Fitting a nanobody to the helix and strand of HypA

A site where a helix lies beside a β-strand poses a mixed chemical problem. The strand's backbone offers hydrogen bonds, the leucines and isoleucines nearby are greasy, and serines and glutamates border them. A binder has to cover the nonpolar surface without leaving buried polar groups unpaired. Here the target is the bacterial hydrogenase maturation factor HypA, and the binder is a 125-residue nanobody, numbered sequentially along its chain. None of these binders has been made or tested, and all structures and binding effects are computed.

Target: MVGLWCCVHELSIAQSLVESVRAEMSGHADARVARIGLKVGDLSGVQPDALRFSFEIIVRGTELEQAALDIERVPLTCRCAACNTDFPVLDYRTCCPGCGGEAATPVSGGELQLTYLELE

Starting nanobody: EVQLQASGGGFVQPGGSLRLSCAASGYTSGIYIMGWFRQAPGKEREFVSAINLDGGGSTYYADSVKGRFTISRDNSKNTVYLQMNSLRAEDTATYYCAPNKNKIVTYRPSAYDYWGQGTQVTVSS

Modelled complex:
Amino acid sequence: MVGLWCCVHELSIAQSLVESVRAEMSGHADARVARIGLKVGDLSGVQPDALRFSFEIIVRGTELEQAALDIERVPLTCRCAACNTDFPVLDYRTCCPGCGGEAATPVSGGELQLTYLELE
Amino acid sequence: EVQLQASGGGFVQPGGSLRLSCAASGYTSGIYIMGWFRQAPGKEREFVSAINLDGGGSTYYADSVKGRFTISRDNSKNTVYLQMNSLRAEDTATYYCAPNKNKIVTYRPSAYDYWGQGTQVTVSS
Repeated sequence: MVGLWCCVHELSIAQSLVESVRAEMSGHADARVARIGLKVGDLSGVQPDALRFSFEIIVRGTELEQAALDIERVPLTCRCAACNTDFPVLDYRTCCPGCGGEAATPVSGGELQLTYLELE
Repeated sequence: EVQLQASGGGFVQPGGSLRLSCAASGYTSGIYIMGWFRQAPGKEREFVSAINLDGGGSTYYADSVKGRFTISRDNSKNTVYLQMNSLRAEDTATYYCAPNKNKIVTYRPSAYDYWGQGTQVTVSS
């Protein structure tokens, strides 16, 4: 096991996720969370595998222990300033494939969002 | 505690533009997300947009406003803006800004603690 970190960052994010889920559940005392939907962008600074590991540790022995964490990765997508076309960024290239423009702004890839809870 | 002042509302014709401002004063430590919500008469508050105040400035939009509204931040003034273009009658509402101390964005109004005074946006022909 080399180069693998459950760093303080992912543990902090996992705690924030648990807090968000518990807040969502405050009006549903009789329900149990079966699945948690989460969008994680490629530029969010959060590693999905590390986040999943941290989540599994902190929910042990809690009401969320059996909840499945469904992480959707969101790729970096940019918008061309010249032609307003959205394009995915591959290999850190930001040239617009449609017009060749070099000025672009990110429109996705920074997400860290609770998208759904599935209850049982 | 933090105080939020939403401003910039007004009366506009369909297709017009407005820029809302949310100025934060007081102690803002620990606020990760600034969200915009709106409430039309007789309806529940609904999510409009949010911006991450940490580093990257990631933005989030409700489907109904995506492509027409742009959220942004001015770090030098501790102010978040909502640029609203191509306004429609259904955008008429009181707009509220609210902080969130959680790093995880959610669309639910209950996840946001303070709402402050809203600013009225009225779009009519």

At the start, the nanobody's CDR3 loop does most of the touching. Its Ile104 lies between HypA's helix and strands, its Val105 pairs with the backbone of target Leu112 and Leu114, and its Arg108 forms a salt bridge with target Glu24. Each new design is compared with the best so far, the working design.

The first design makes three CDR3 replacements: Asn102 to Gln, Lys103 to Val and Ile104 to Trp. Predicted affinity increases. Gln102 hydrogen-bonds to HypA's Ser16 itself, where Asn bonded to its backbone, and also reaches Glu19. Val103 gives up lysine's contacts with target Ser12 and Ile13, but packs against Leu112 and bonds to Ser16 through its own backbone.

Trp104 keeps isoleucine's contacts with target Ser16, Leu17, Leu38, Leu112 and Gln113, loses Leu114, and extends to Ile13, Val40 and Leu51. It also hydrogen-bonds to the Ile13 backbone. An indole can plausibly both fill this pocket and satisfy a carbonyl, though the gain belongs to the three replacements together. This becomes the working design.

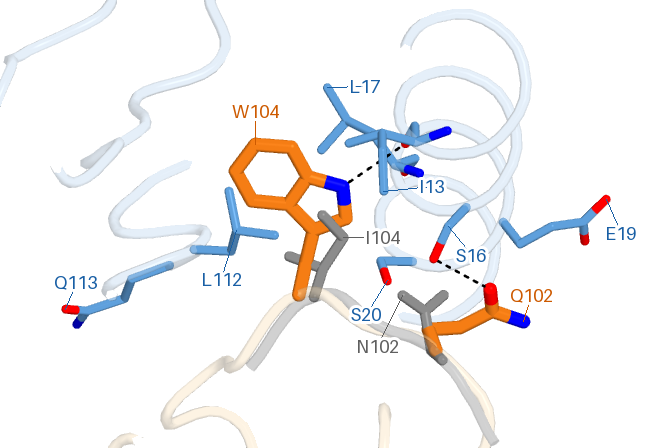
Ile104 to Trp and Asn102 to Gln near HypA's Ile13, Ser16, Leu17 and Glu19, with old side chains gray, new ones orange and target residues blue. Here and below, any dashes link polar atoms that lie close in one sampled model; the text counts only contacts that most of the models share.

With Val105 to Met, the predicted outlook for binding is negative. The backbone pairing survives and methionine adds contact with target Gln113, but the binder's Gln102, Thr106 and Tyr107 lose their packing on Glu19, Leu114 and Gln113, respectively. The longer side chain may nudge the loop out of place. Valine stays.

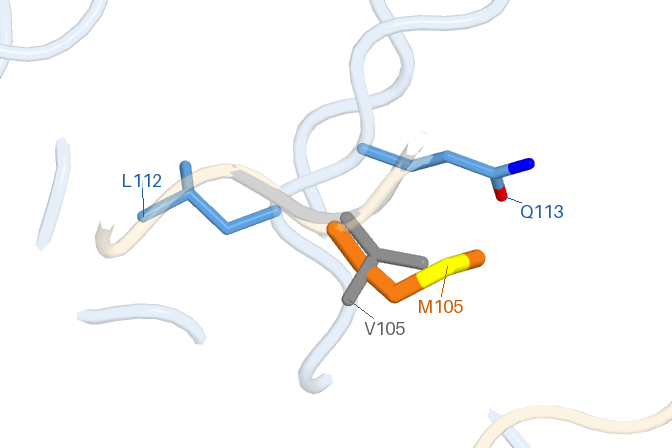
Val105 to Met beside target Leu112 and Gln113.

After Gly55 to Val in CDR2, the modelled interaction is essentially unaffected. Neither residue makes steady contact with HypA, so the added carbons have no target surface to cover. Glycine is kept.

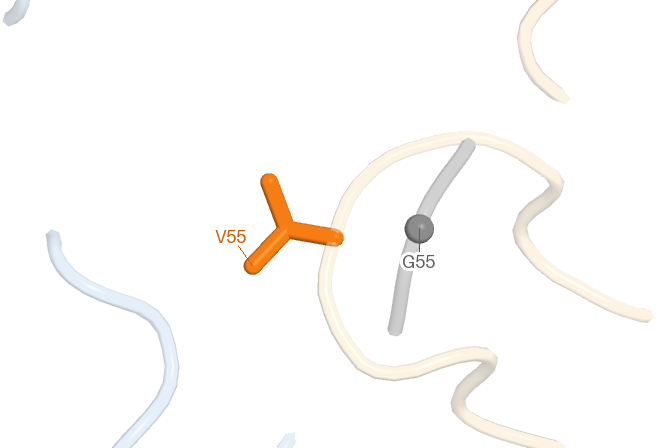
Gly55 to Val, with no target residue close enough to draw.

According to the prediction, the Val105 to Ile variant binds worse than the working design. Isoleucine keeps the backbone bonds and touches target Gln113, while the binder's Thr106 leaves Leu114. Both side chains are β-branched and suit a strand, so the extra carbon is the likely problem. The replacement is dropped.

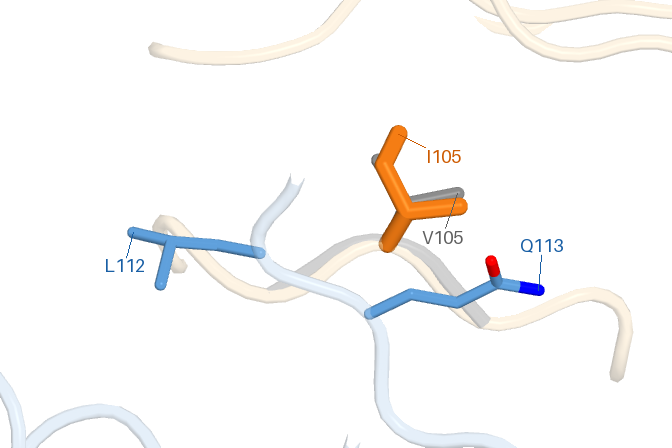
Val105 to Ile next to target Leu112 and Gln113.

Combining Ile31 to Phe in CDR1 with Gln102 to Asn and Trp104 to Val yields a far looser predicted binder. No reliable bound arrangement emerges. Ile31 had no steady contact, whereas Gln102 and Trp104 both held the target's helix. Shortening those two is the natural suspect, but this discarded design cannot apportion the blame.

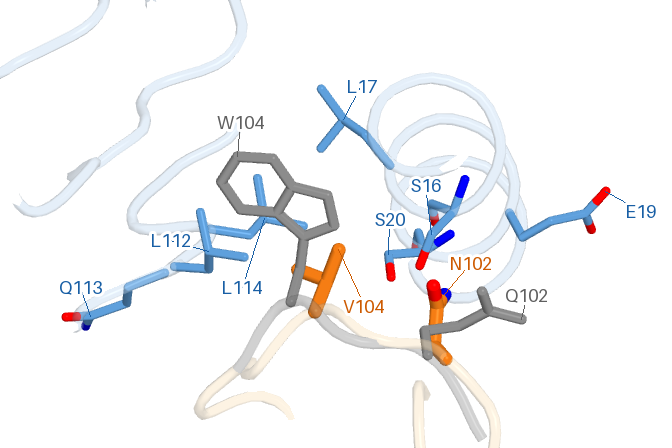
Trp104 to Val and Gln102 to Asn, laid onto the earlier pose near target Ser16, Leu17, Glu19 and Leu112.

Following Tyr32 to Lys in CDR1, computed affinity rises. Neither side chain steadily touches HypA, and the only new contact is the binder's Ser58 settling against target Gly110. The contacts do not really explain the gain. Lys32 joins the working design.

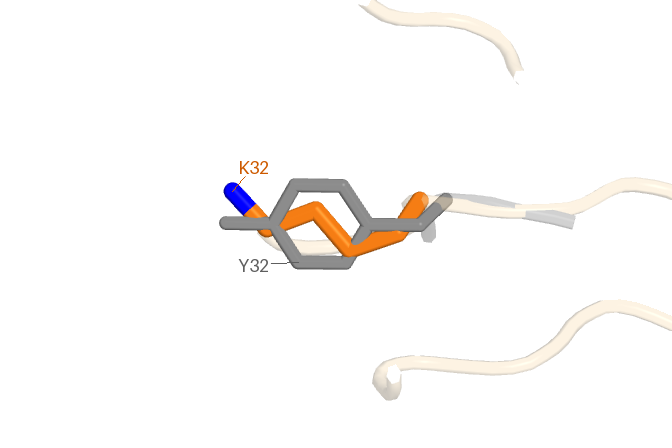
Tyr32 to Lys, with no target residue near enough to show.

For Trp104 to Met, the predicted outlook is strongly negative. The variant cannot be placed on HypA with confidence. Methionine is hydrophobic and flexible, but it has neither the broad ring nor the NH donor, and probably cannot hold the pocket as tryptophan does. Tryptophan stays.

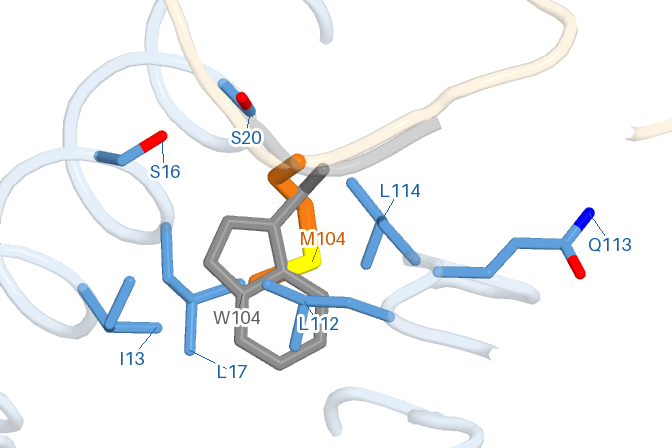
Trp104 to Met among target Ile13, Ser16, Leu17, Leu112 and Leu114.

The predicted interaction is about the same with Arg108 to Gln. Glutamine still lies against target Glu24, though the salt bridge is gone. That charge pair seems to contribute little here, perhaps because water competes for both partners. The working design retains arginine.

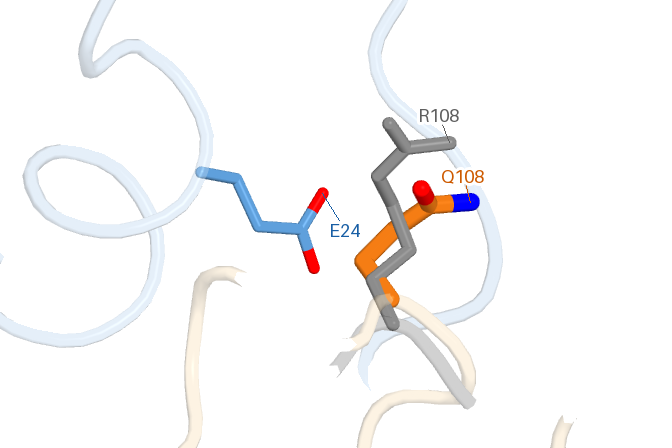
Arg108 to Gln beside target Glu24.

With Trp104 to Val alone, the nanobody is predicted to bind far worse than the working design. Again there is no dependable pose, so this replacement is enough to undo it without changes at 31 and 102. Valine is presumably too short to reach target Val40 and Leu51, and it is set aside.

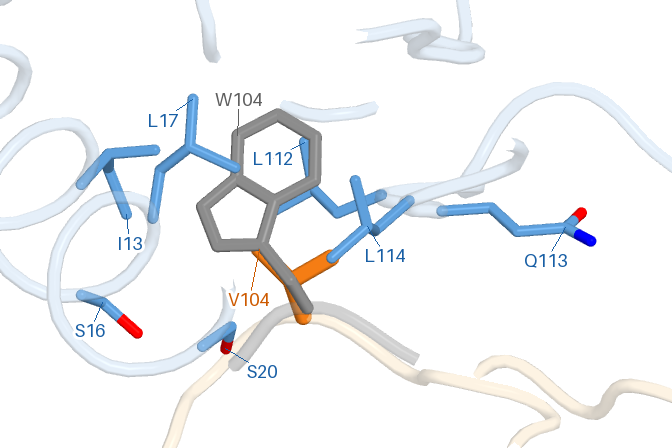
Trp104 to Val, laid onto the earlier pose near target Ile13, Leu17, Leu112 and Leu114.

Trp104 to Thr yields a much looser binder in the prediction. Its position on HypA is uncertain. Threonine can donate a hydrogen bond, but a small polar side chain seems a poor substitute for an indole among the target's leucines. It is not adopted.

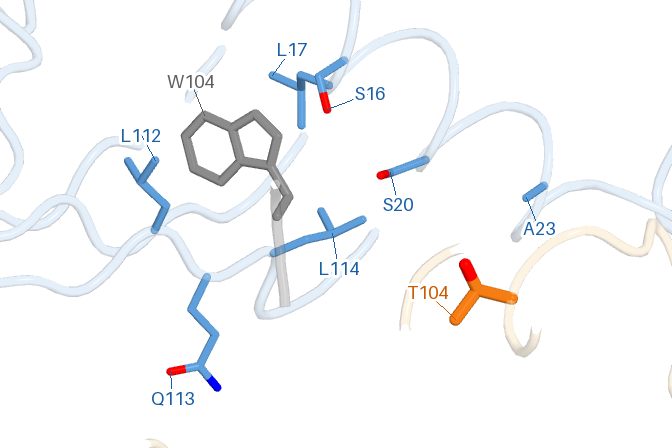
Trp104 to Thr, overlaid on the earlier pose beside target Ser16, Leu17, Ser20 and Leu114.

After Asp54 to Gly in CDR2, Trp104 to Phe and Arg108 to Lys, predicted affinity falls sharply. Position 54 has no steady contact either way. Phenylalanine sits in the pocket against target Ile13, Leu17, Leu38, Leu112 and Gln113, but misses Ser16, Val40, Leu51 and the backbone hydrogen bond. Lysine touches Glu24 without a salt bridge, and the binder's Tyr107 gains a bond to Gln113. Since glutamine lost that salt bridge harmlessly, the smaller ring is the likeliest cause, although it is not isolated. None of the three is kept.

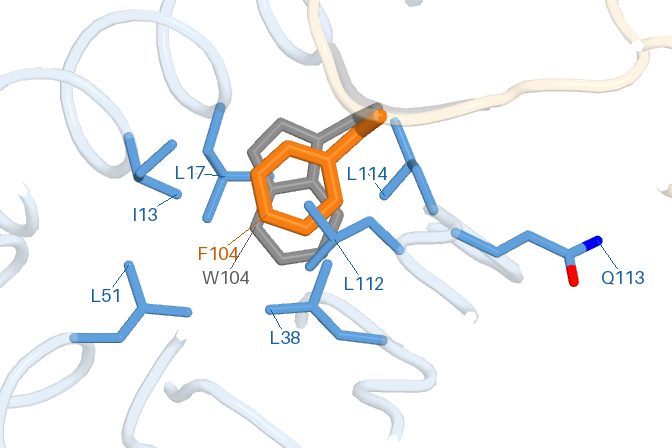
Trp104 to Phe among target Ile13, Leu17, Leu38, Leu51 and Leu112.

The computed outlook for Val105 to His is strongly negative. The backbone pairing persists and the ring meets target Gln113. The binder's Gln102 gains a hydrogen bond to Glu19 but stops packing against it and Ser16. Methionine, isoleucine and histidine all add bulk and all do worse, which suggests that space here is tight. Valine remains.

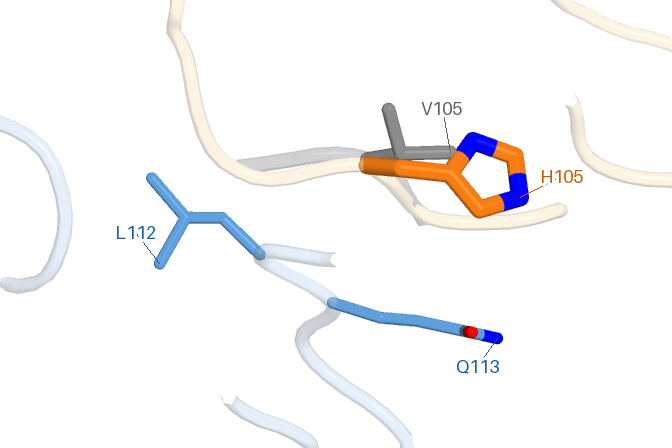
Val105 to His alongside target Leu112 and Gln113.

The modelled interaction suffers badly with Trp104 to Ile. No trustworthy complex appears, even though the starting nanobody had isoleucine here. The loop and its surroundings have since changed, and may now depend on the indole as an anchor. The working design is unchanged.

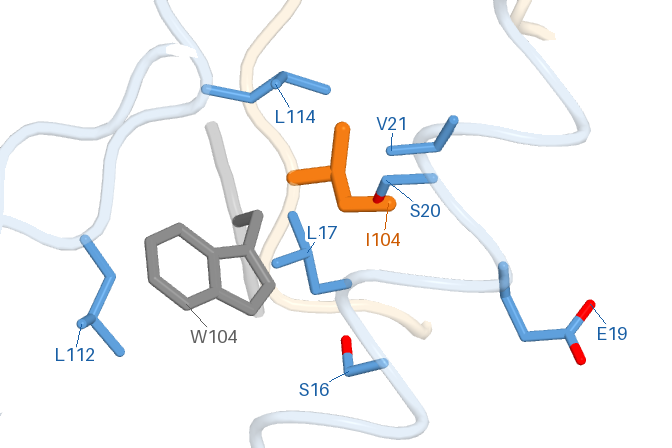
Trp104 to Ile, laid onto the earlier pose near target Ser16, Leu17, Ser20 and Leu112.

The Gln102 to Lys variant is predicted to bind worse than the working design. Lysine rests on target Glu19 and Ser20 but loses the hydrogen bond to Ser16, and the binder's Val103 comes off Leu112. No salt bridge with Glu19 forms in exchange. The neutral amide appears better matched to this part of the helix, and it stays.

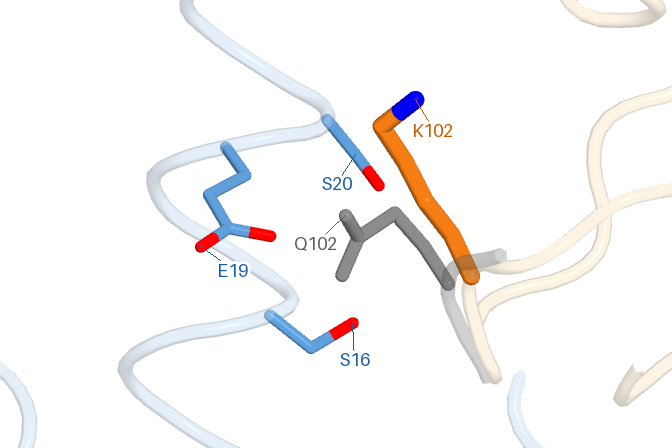
Gln102 to Lys near target Ser16, Glu19 and Ser20.

Thr106 to Ser in CDR3 yields a tighter predicted binder. Threonine packed against target Leu114, whereas serine only grazes Leu114 and Glu24, so its own contacts do not explain the gain. Removing the methyl may let the loop settle differently: in this design the binder's Arg108 also hydrogen-bonds to the backbone of target Leu114 and Thr115. Ser106 is carried forward.

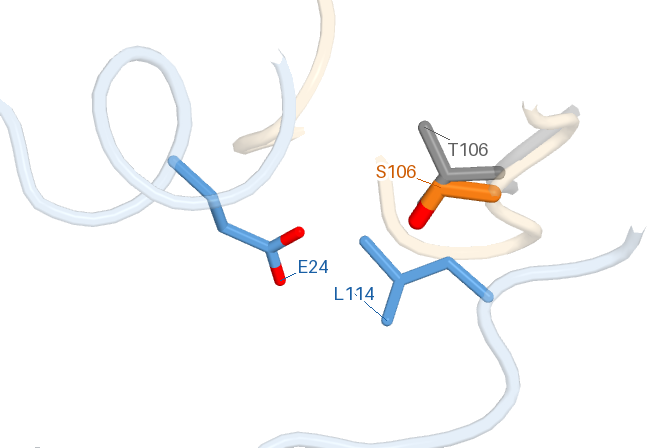
Thr106 to Ser near target Glu24 and Leu114.

Predicted affinity is roughly maintained after Ser58 to Tyr in CDR2. Serine bonded to the backbone of target Gly110. Tyrosine instead bonds to the Gly109 backbone and to Glu111, and lies against target Ser108, Gly110 and Glu111. The binder's Ser110 also meets Glu24. The broader contact brings no clear benefit, perhaps because this polar patch offers little grease to bury. Serine is retained.

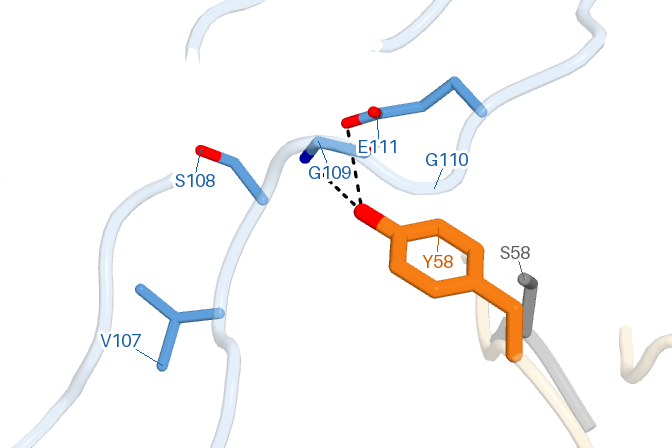
Ser58 to Tyr beside target Ser108, Gly109, Gly110 and Glu111.

With Arg108 to Leu, the predicted outlook is strongly negative. Leucine still touches target Glu24 but loses both the salt bridge and the bonds to the Leu114 and Thr115 backbone, while the binder's Tyr60 picks up contact with Gln113. Glutamine was tolerated before Ser106 arrived, so hydrogen-bonding ability may matter more here than charge. Arginine stays.

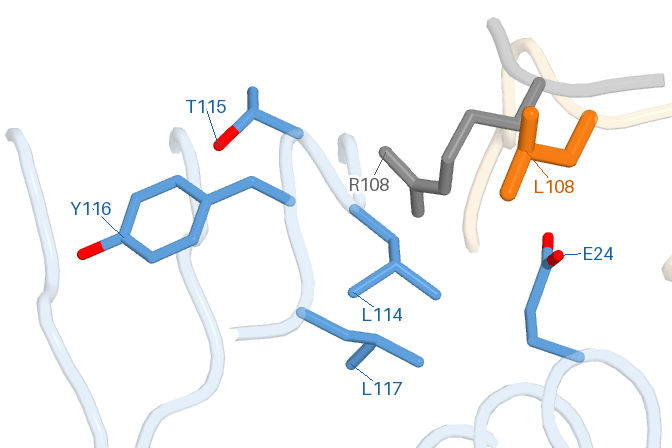
Arg108 to Leu near target Glu24, Leu114 and Thr115.

The best design overall carries Tyr32 to Lys, Asn102 to Gln, Lys103 to Val, Ile104 to Trp and Thr106 to Ser. It is predicted to bind far better than the starting nanobody, with a confidently modelled interface.

Its sequence: EVQLQASGGGFVQPGGSLRLSCAASGYTSGIKIMGWFRQAPGKEREFVSAINLDGGGSTYYADSVKGRFTISRDNSKNTVYLQMNSLRAEDTATYYCAPNKQVWVSYRPSAYDYWGQGTQVTVSS

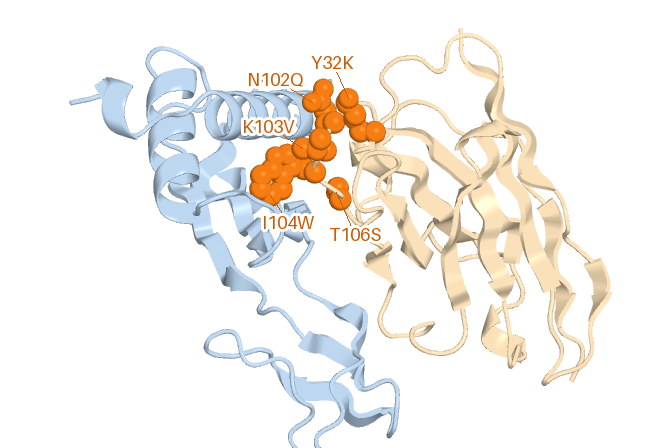
The whole final complex, with HypA pale blue, the nanobody pale orange and side chains that differ from the start as orange spheres.

Above all, the predictions favor tryptophan at binder position 104, filling the pocket lined by HypA's Ile13, Leu17, Leu38, Val40, Leu51 and Leu112 and bonding to the Ile13 backbone. Next to it they favor a compact valine at 105, paired with the backbone of target Leu112 and Leu114, and a small serine at 106. Gln102 and Val103 hold target Ser16, while position 108 appears to need a long polar side chain near Glu24. The binder's Ser58 and Tyr60 add backbone bonds to target Gly110 and Leu112, and Lys32 is favored for reasons the contacts leave open. The predictions argue against smaller residues at 104, added bulk at 105, lysine at 102 and a purely hydrophobic side chain at 108.